A tryptophan sits on a strand of our target, a minor tail protein, in a site made up of helices, strands and loops and rich in hydrophobic side chains. Against it we follow an 86-residue helical minibinder.

Target sequence: MSIANYLENKVLDKVFRNTDFTVSGAWVRLHTGDPGEDGTANGATETTRKSATFGSAASSGSISTTADMTWTSYPAAETITHISLWDASTAGNALWKGALTASRTLAIGNTFTISSGSLTITLD

Starting binder: DDKDDKGYSPEEQRLRRLVRRAMKILDRLYEENGGKVTPELEARARKRLRELVKNEKMPKEMEKQMLEGLESMFNLFLAFAQLMNQ

Predicted structure:
């Protein structure tokens, strides 16, 4: 799992230019291989990103996700190996990317779900 | 692959390398913890990030900004780690 170039630069902007950043929402895109440093490589045939809704900003010390991400009527027979996290539903910037713990082989017409509804991160 | 270090001051280049090192530390701790986010992992990760920043002996104002930036990054890291473990 690794940070994408855009988010790395945002951390550095805070350090050098005292520019705050927030992440109020994120979208997950599916990949059939390593997304690369900008998240643009090996995109799955399914290009729709699904919203990962967060209940608080990153600077509040707690981040939680509230909804499942579901792709229905999958358009191809392929194996999903990686995902990327984006700051917009289309275009935008990749924030994170990584391999799924277990790859998922899909067939045309399948439904694929990533559960995110009960994830909560608490900071001390 | 284009590195962002070109054209930055030597000090900024050093701190960019620090952020990249922080990322590698987090990935390693996460993998050593079996890909799980636990209170123990969180405590270990925070300790390592604070030590990393303190060892750079930077000015106090820059140290504060670095820690704030790294904490924000760490929060996103934890969120994404949970998604990976479905």
């Amino acid at each position: 799992m690794s940070i994408a170039n855009y988010l790395e630069n945002k951390v550095l902007d805070k350090v050098f230019r005292n520019t705050d950043f927030t992440v109020s929402g994120a979208w997950v895109r599916l990949h059939t291989g390593d997304p690369g440093e900008d998240g643009t490589a090996n995109g799955a045939t399914e290009t729709t990103r699904k919203s990962a809704t967060f209940g608080s900003a990153a600077s509040s010390g707690s981040i939680s996700t509230t909804a499942d991400m579901t792709w229905t009527s999958y358009p191809a027979a392929e194996t999903i190996t990686h995902i990327s996290l984006w700051d917009a539903s289309t275009a935008g910037n990749a924030l994170w990317k990584g391999a799924l713990t277990a790859s998922r082989t899909l067939a045309i017409g399948n439904t694929f779900t990533i559960s995110s509804g009960s994830l909560t991160i608490t900071l001390d | 692959d284009d590195k962002d270090d070109k054209g930055y001051s030597p000090e900024e280049q050093r701190l960019r390398r620090l952020v990249r090192r922080a990322m590698k530390i987090l990935d390693r701790l996460y993998e050593e913890n079996g890909g799980k986010v636990t209170p123990e992992l969180e405590a270990r990760a925070r300790k390592r990030l604070r030590e990393l920043v303190k060892n750079e002996k930077m000015p106090k104002e820059m140290e504060k900004q670095m820690l704030e930036g790294l904490e924000s990054m760490f929060n996103l890291f934890l969120a994404f780690a949970q998604l990976m473990n479905q």

Every structure and outcome here is computed, so binding is predicted and never measured. Each mutant carries one or more swaps in the binder and is compared with the parent sequence, the best design up to that point. The starting binder has no reliable modelled pose, so we begin without contacts to consult.

## Positions 16, 68 and 85

What happens when R16D reverses a charge in the first helix, E68I removes one from the third, and N85H alters the tail? Predicted binding is reduced. This mutant has no dependable pose either, so contacts cannot say which swap is responsible.

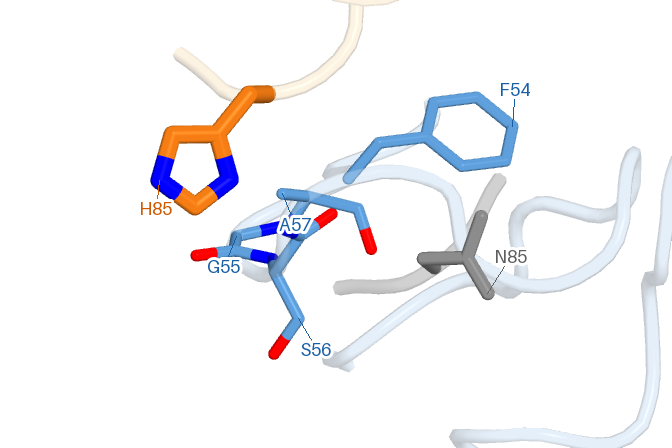
N85H near the target's Phe54 and Ser56, with the old binder laid onto the new pose, the old side chain in gray, the new one in orange and target residues in blue. Dashes in these pictures mark polar contacts in a single prediction; the text goes by what most predictions agree on, which may be fewer bonds.

## Positions 68, 72 and 85

How does the binder take E68L and S72A in the third helix, with N85G in the tail? Predicted affinity stays about level. Three polar side chains are gone, but the placement on the target remains uncertain, and the parent sequence stays.

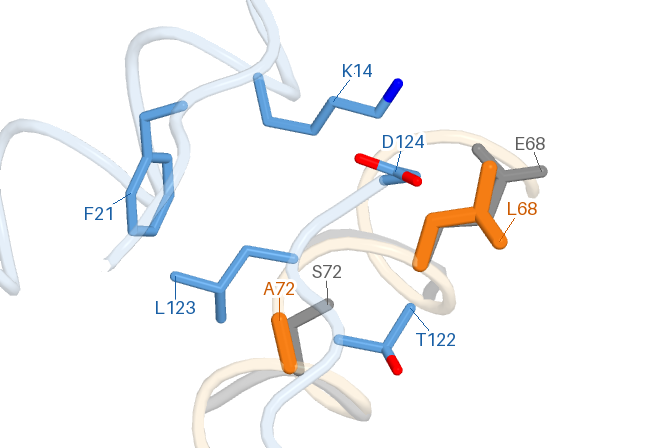
S72A and E68L with the target's Lys14, Phe21 and Leu123.

## Tyrosine at 79

What does A79Y do, putting a large ring in place of a methyl group on the third helix? Predicted binding is essentially unchanged. There is still no trustworthy pose to interpret, and the swap is dropped.

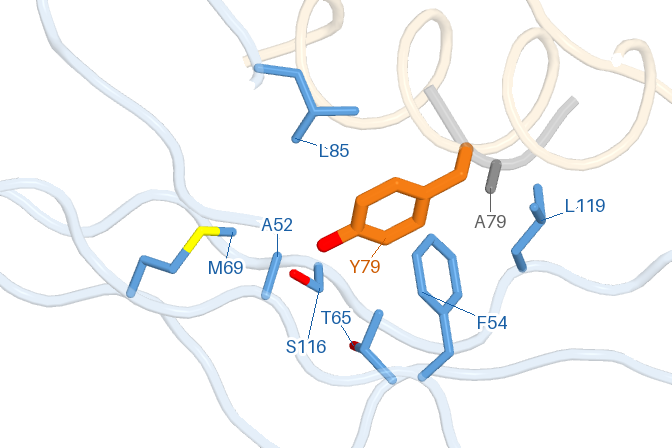
A79Y with the target's Phe54, Met69 and Leu85.

## Positions 19, 65 and 79

What about V19I in the first helix, together with Q65L and A79I in the third? This mutant is expected to be a stronger binder, and it becomes the parent sequence.

A credible pose now appears. The binder's Ile19 rests against the target's Glu8, Val11 and Leu12, while Leu65 meets the target's Val15 and Ile79 meets its Phe54 and Ile121. Added hydrocarbon probably helps both helices settle onto nonpolar surface, though no single swap can take the credit.

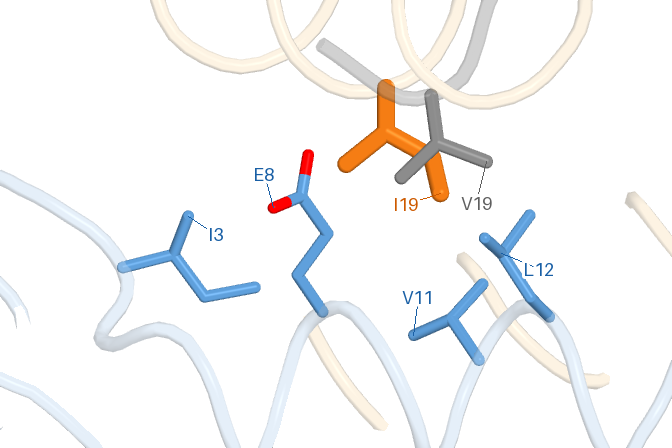
V19I with the target's Ile3, Glu8, Val11 and Leu12.

## Positions 77, 83 and 84

How do F77M, L83I and M84I affect the third helix? In the parent sequence, Phe77 touches the target's Met1 and Trp96, and Leu83 its Met69. The binder's Met84 lies against the target's Met1, Ile83, Gly98 and Ala99, with backbone hydrogen bonding to Thr101.

Predicted binding barely moves, so none is kept. Met77 holds the same partners and Ile83 adds the target's Val28 and Ile83, but Ile84 loses its Gly98 and Ala99. Gains and losses may cancel.

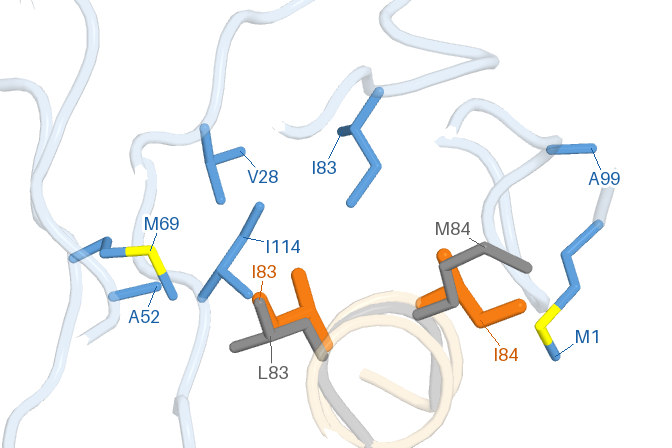
M84I and L83I with the target's Met1, Val28, Met69 and Ile83.

## Tyrosine at 65

The binder's Leu65 leans on the target's Val15, so what follows from L65Y? The mutant is expected to bind about as well, and leucine stays. Tyrosine trades that contact for the target's Lys14 and Asn18, suggesting a position at the rim with more than one way to sit.

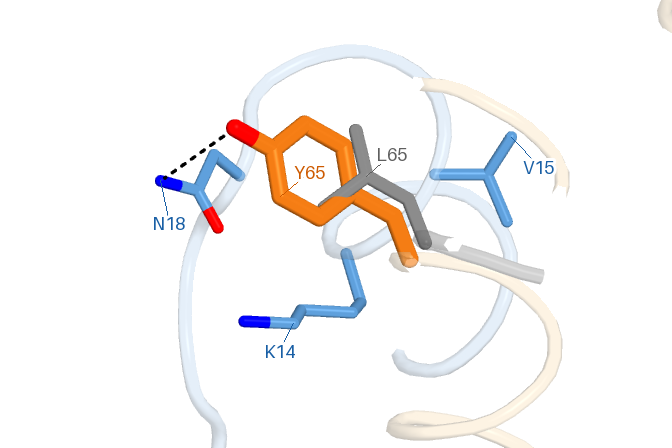
L65Y with the target's Lys14, Val15 and Asn18.

## Lysine at 15

What does L15K do in the first helix, where leucine covers the target's Val15 and Phe16? Predicted affinity decreases, and the pose becomes unreliable. A likely reason is that those nonpolar side chains offer a charged amine nothing in return for the water it would shed.

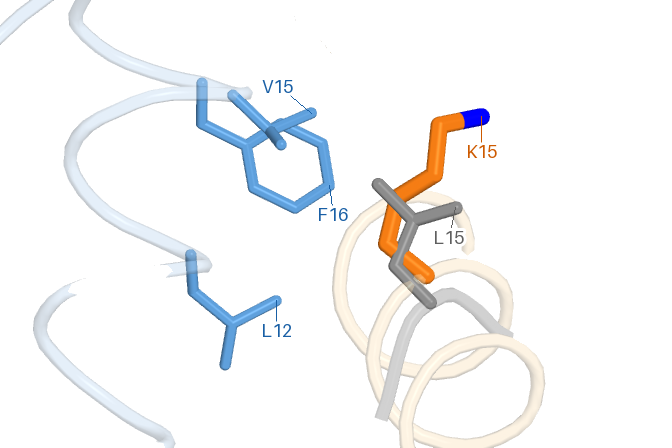
L15K with the target's Leu12, Val15 and Phe16.

## Tyrosine at 82

Near the end of the third helix, Gln82 touches the target's Gly117 and Leu119. How does Q82Y compare? Predicted binding is much the same. Tyrosine retains both neighbors and hydrogen bonds to the backbone of Gly117, while the binder's Ser72 loses the target's Phe21. A new hydrogen bond need not bring a net gain, and glutamine remains.

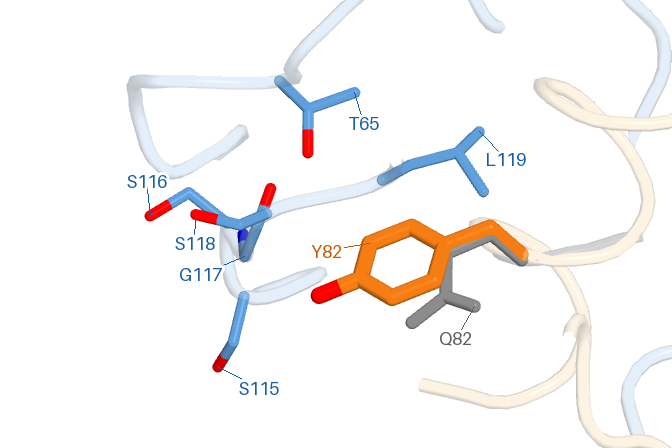
Q82Y with the target's Thr65, Gly117 and Leu119.

## Valine at 79

What happens if I79V trims the side chain that touches the target's Phe54 and Ile121? Predicted affinity holds steady. Valine stays with Phe54 and exchanges Ile121 for the target's Ile63, so either branched residue seems to suit this hydrophobic patch. The parent sequence keeps isoleucine.

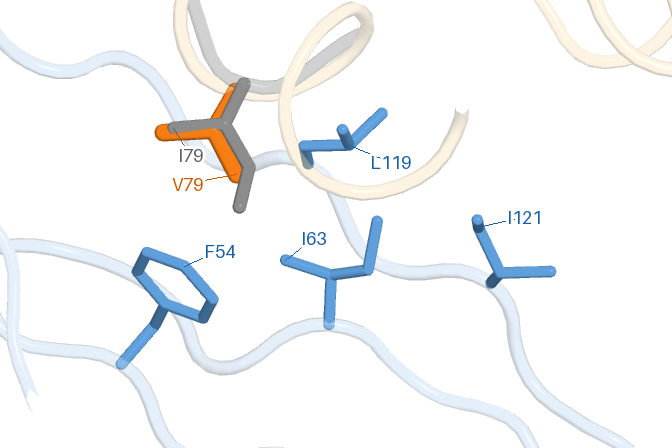
I79V with the target's Phe54, Ile63 and Ile121.

## Positions 70, 75 and 77

On the third helix, Leu70 grazes the target's Val11, Asn75 lies against its Ile121 and Leu123, and Phe77 contacts its Met1 and Trp96. What comes of L70S, N75D and F77L together?

The mutant is expected to be a much weaker binder, with no reliable pose. Aspartate brings charge to nonpolar neighbors, and the other swaps remove hydrophobic bulk. Any of these could contribute.

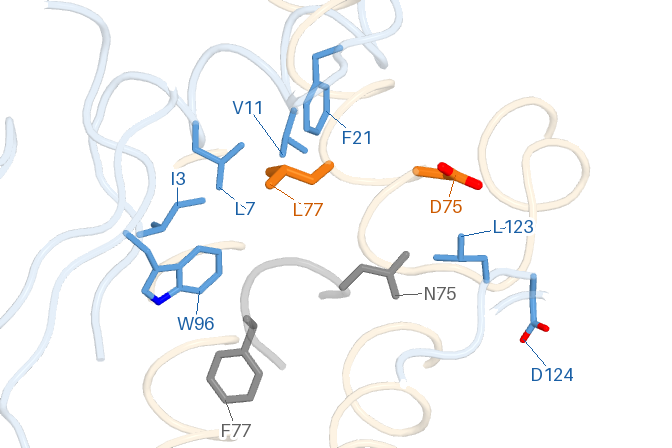
F77L and N75D with the target's Phe21, Trp96 and Leu123, the mutant laid onto the earlier design's pose.

## Phenylalanine at 66

How does M66F fare, on a third-helix position that touches the target's Val15? There is no real change in predicted binding. The ring reaches the target's Val11 as well, so there appears to be room for it but little reward. Methionine stays.

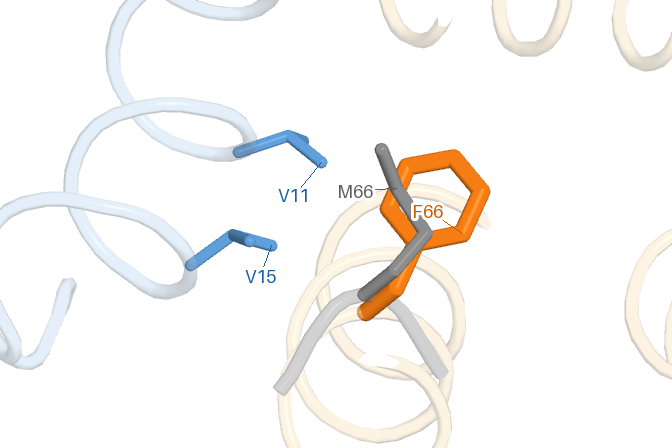
M66F with the target's Val11 and Val15.

## Serine at 27

Asp27 in the binder's first helix only brushes the target's Met1. What does D27S make of that? Predicted affinity is about the same. Serine forms a hydrogen bond to the backbone of Met1, which is apparently not enough, and the swap is set aside.

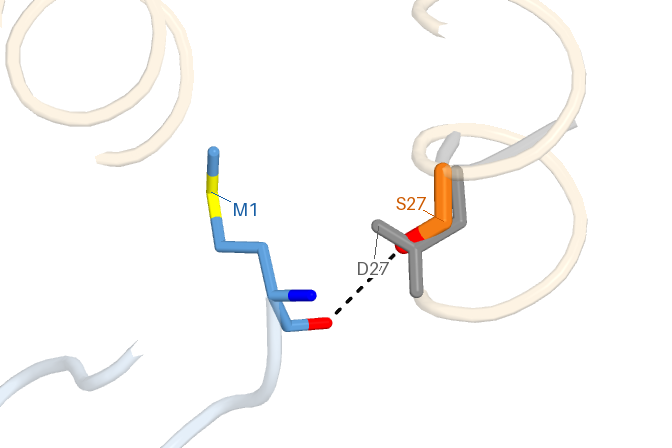
D27S with the target's Met1.

## Positions 27, 65 and 78

What if D27Y, L65K and L78Y come together? The old residues skim the target's Met1, touch its Val15 and touch its Ile121, respectively.

Predicted binding is reduced, and the pose is no longer dependable. Lysine might be repelled by the target's nearby Lys14, or either tyrosine might crowd its surroundings, but the effects cannot be separated.

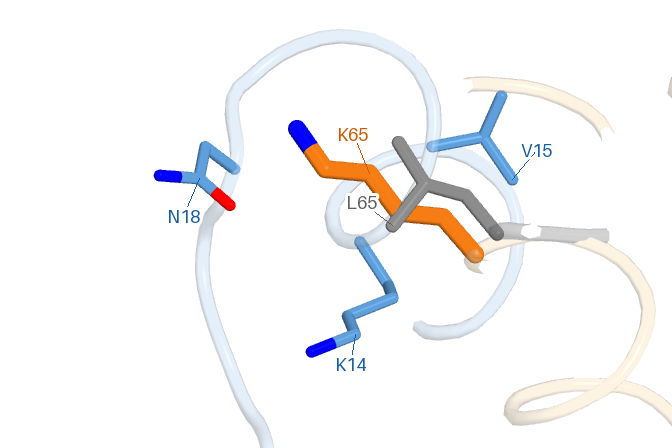
L65K with the target's Lys14, Val15 and Asn18.

## Asparagine at 27

How does D27N, which turns an acid into an amide, change that glancing contact with the target's Met1? Predicted affinity increases, and this mutant becomes the parent sequence.

Asn27 hydrogen bonds to the backbone of Met1. Elsewhere, the binder's Leu15 gains the target's Leu12, and Met66 gains its Val11. Serine also removed the charge and bonded to that backbone, so neither feature explains the result alone. The longer amide may allow slightly better seating of the helices.

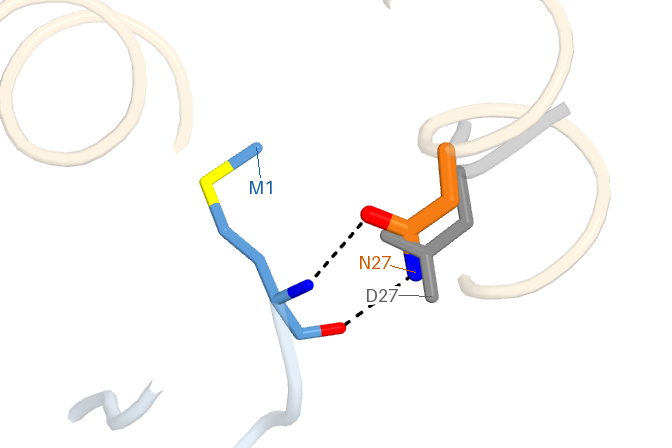
D27N with the target's Met1.

## Positions 62, 79 and 86

What is the effect of M62L, I79F and Q86Y? The binder's Met62 is at the fringe of the target's Val15 and Phe16, and Ile79 sits on its Phe54 and Ile121. The terminal Gln86 touches the target's Ile114 and Ser115, hydrogen bonding to the latter's backbone.

Predicted binding is sharply reduced, leaving no credible pose. Phenylalanine may be too bulky where isoleucine and valine both fit, or tyrosine may disturb the tail's contacts. Neither is tested alone.

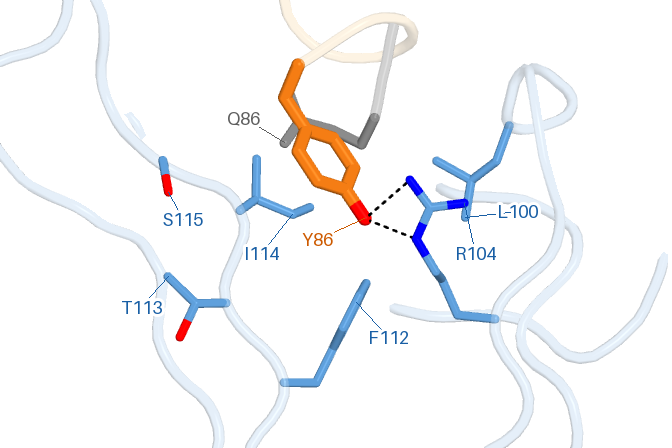
Q86Y with the target's Thr113, Ile114 and Ser115.

## Alanine at 16

The binder's Arg16 forms a salt bridge with the target's Glu8, hydrogen bonds to its Asn9 and lies along its Leu12. What does R16A do? The mutant is expected to be a weaker binder.

Alanine retains only Leu12. The binder's Tyr8 picks up the target's Asn9 and Leu12, and Glu12 pairs with its Arg17, but these apparently cannot replace arginine's polar contacts. The earlier mutant containing R16D is consistent with this.

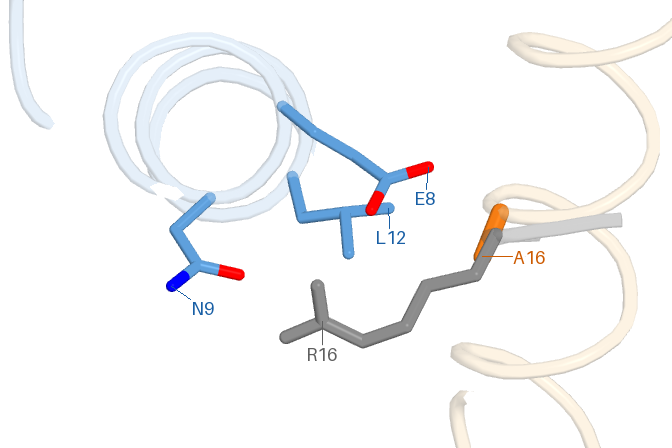
R16A with the target's Glu8, Asn9 and Leu12.

## Valine at 83

What happens when L83V shortens the third-helix side chain that touches the target's Met69? Predicted binding is greatly improved, and the swap is kept.

Valine holds Met69 and adds the target's Val28. The binder's Met23 gains the target's Ser2, Met73 gains its Leu7, and Ile79 shifts from its Phe54 to Thr53, while Met84 gives up a hydrogen bond to its Thr101. Isoleucine here also reached Val28, in a triple mutant with no predicted gain, so that contact is an incomplete explanation. The smaller valine may let the whole binder settle more closely.

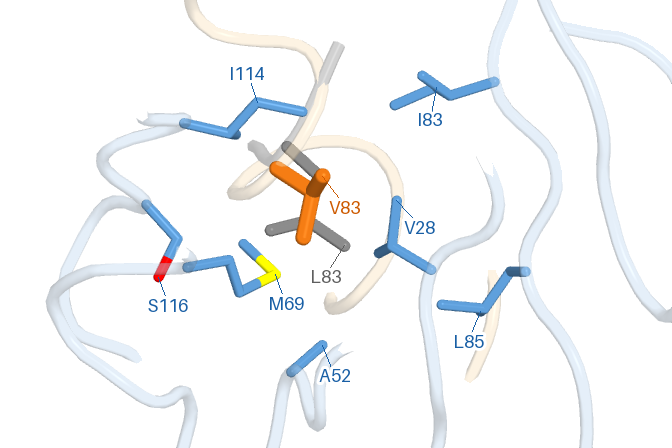
L83V with the target's Val28, Met69 and Ile83.

## What this target wants

The best design carries V19I, D27N, Q65L, A79I and L83V. It has a confidently modelled interface and is expected to be a far stronger binder than the start.

Final binder: DDKDDKGYSPEEQRLRRLIRRAMKILNRLYEENGGKVTPELEARARKRLRELVKNEKMPKEMEKLMLEGLESMFNLFLIFAQVMNQ

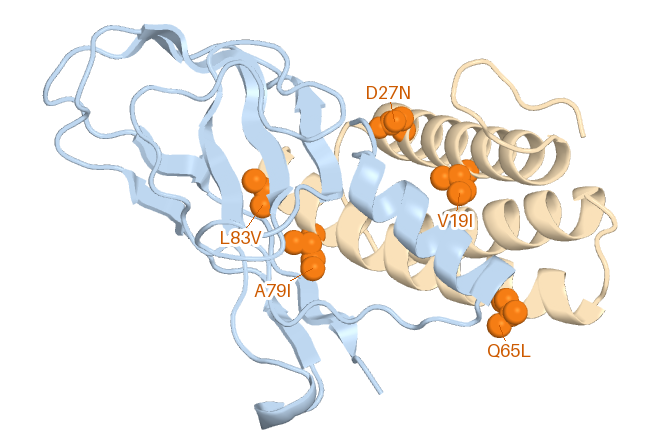
The whole final complex, with the target in pale blue, the binder in pale orange and the side chains that differ from the start as orange spheres.

The predictions favor a mostly hydrophobic face with polar partners at its edges. On the binder's first helix, Leu15 and Ile19 cover the target's helical patch of Val11, Leu12, Val15 and Phe16, helped by Leu65 and Met66 from the third. Arg16 and Arg20 pair with the target's Glu8, and neutral Asn27 meets the backbone of its Met1.

The binder's Met23, Met73, Phe77 and Phe80 surround the target's Trp96, though their individual contributions are untested. Further along, the predictions favor modest branched side chains: isoleucine or valine at binder position 79, and especially valine at 83, against the target's Val28 and Met69.

They argue against lysine at binder position 15 and against stripping away Arg16. Combinations that bring charge beside the hydrophobic face or crowd it with rings also fare poorly, though the responsible swaps are uncertain. Single aromatic swaps at 65, 66 and 82 bring no predicted benefit, which suggests that fit matters more here than bulk.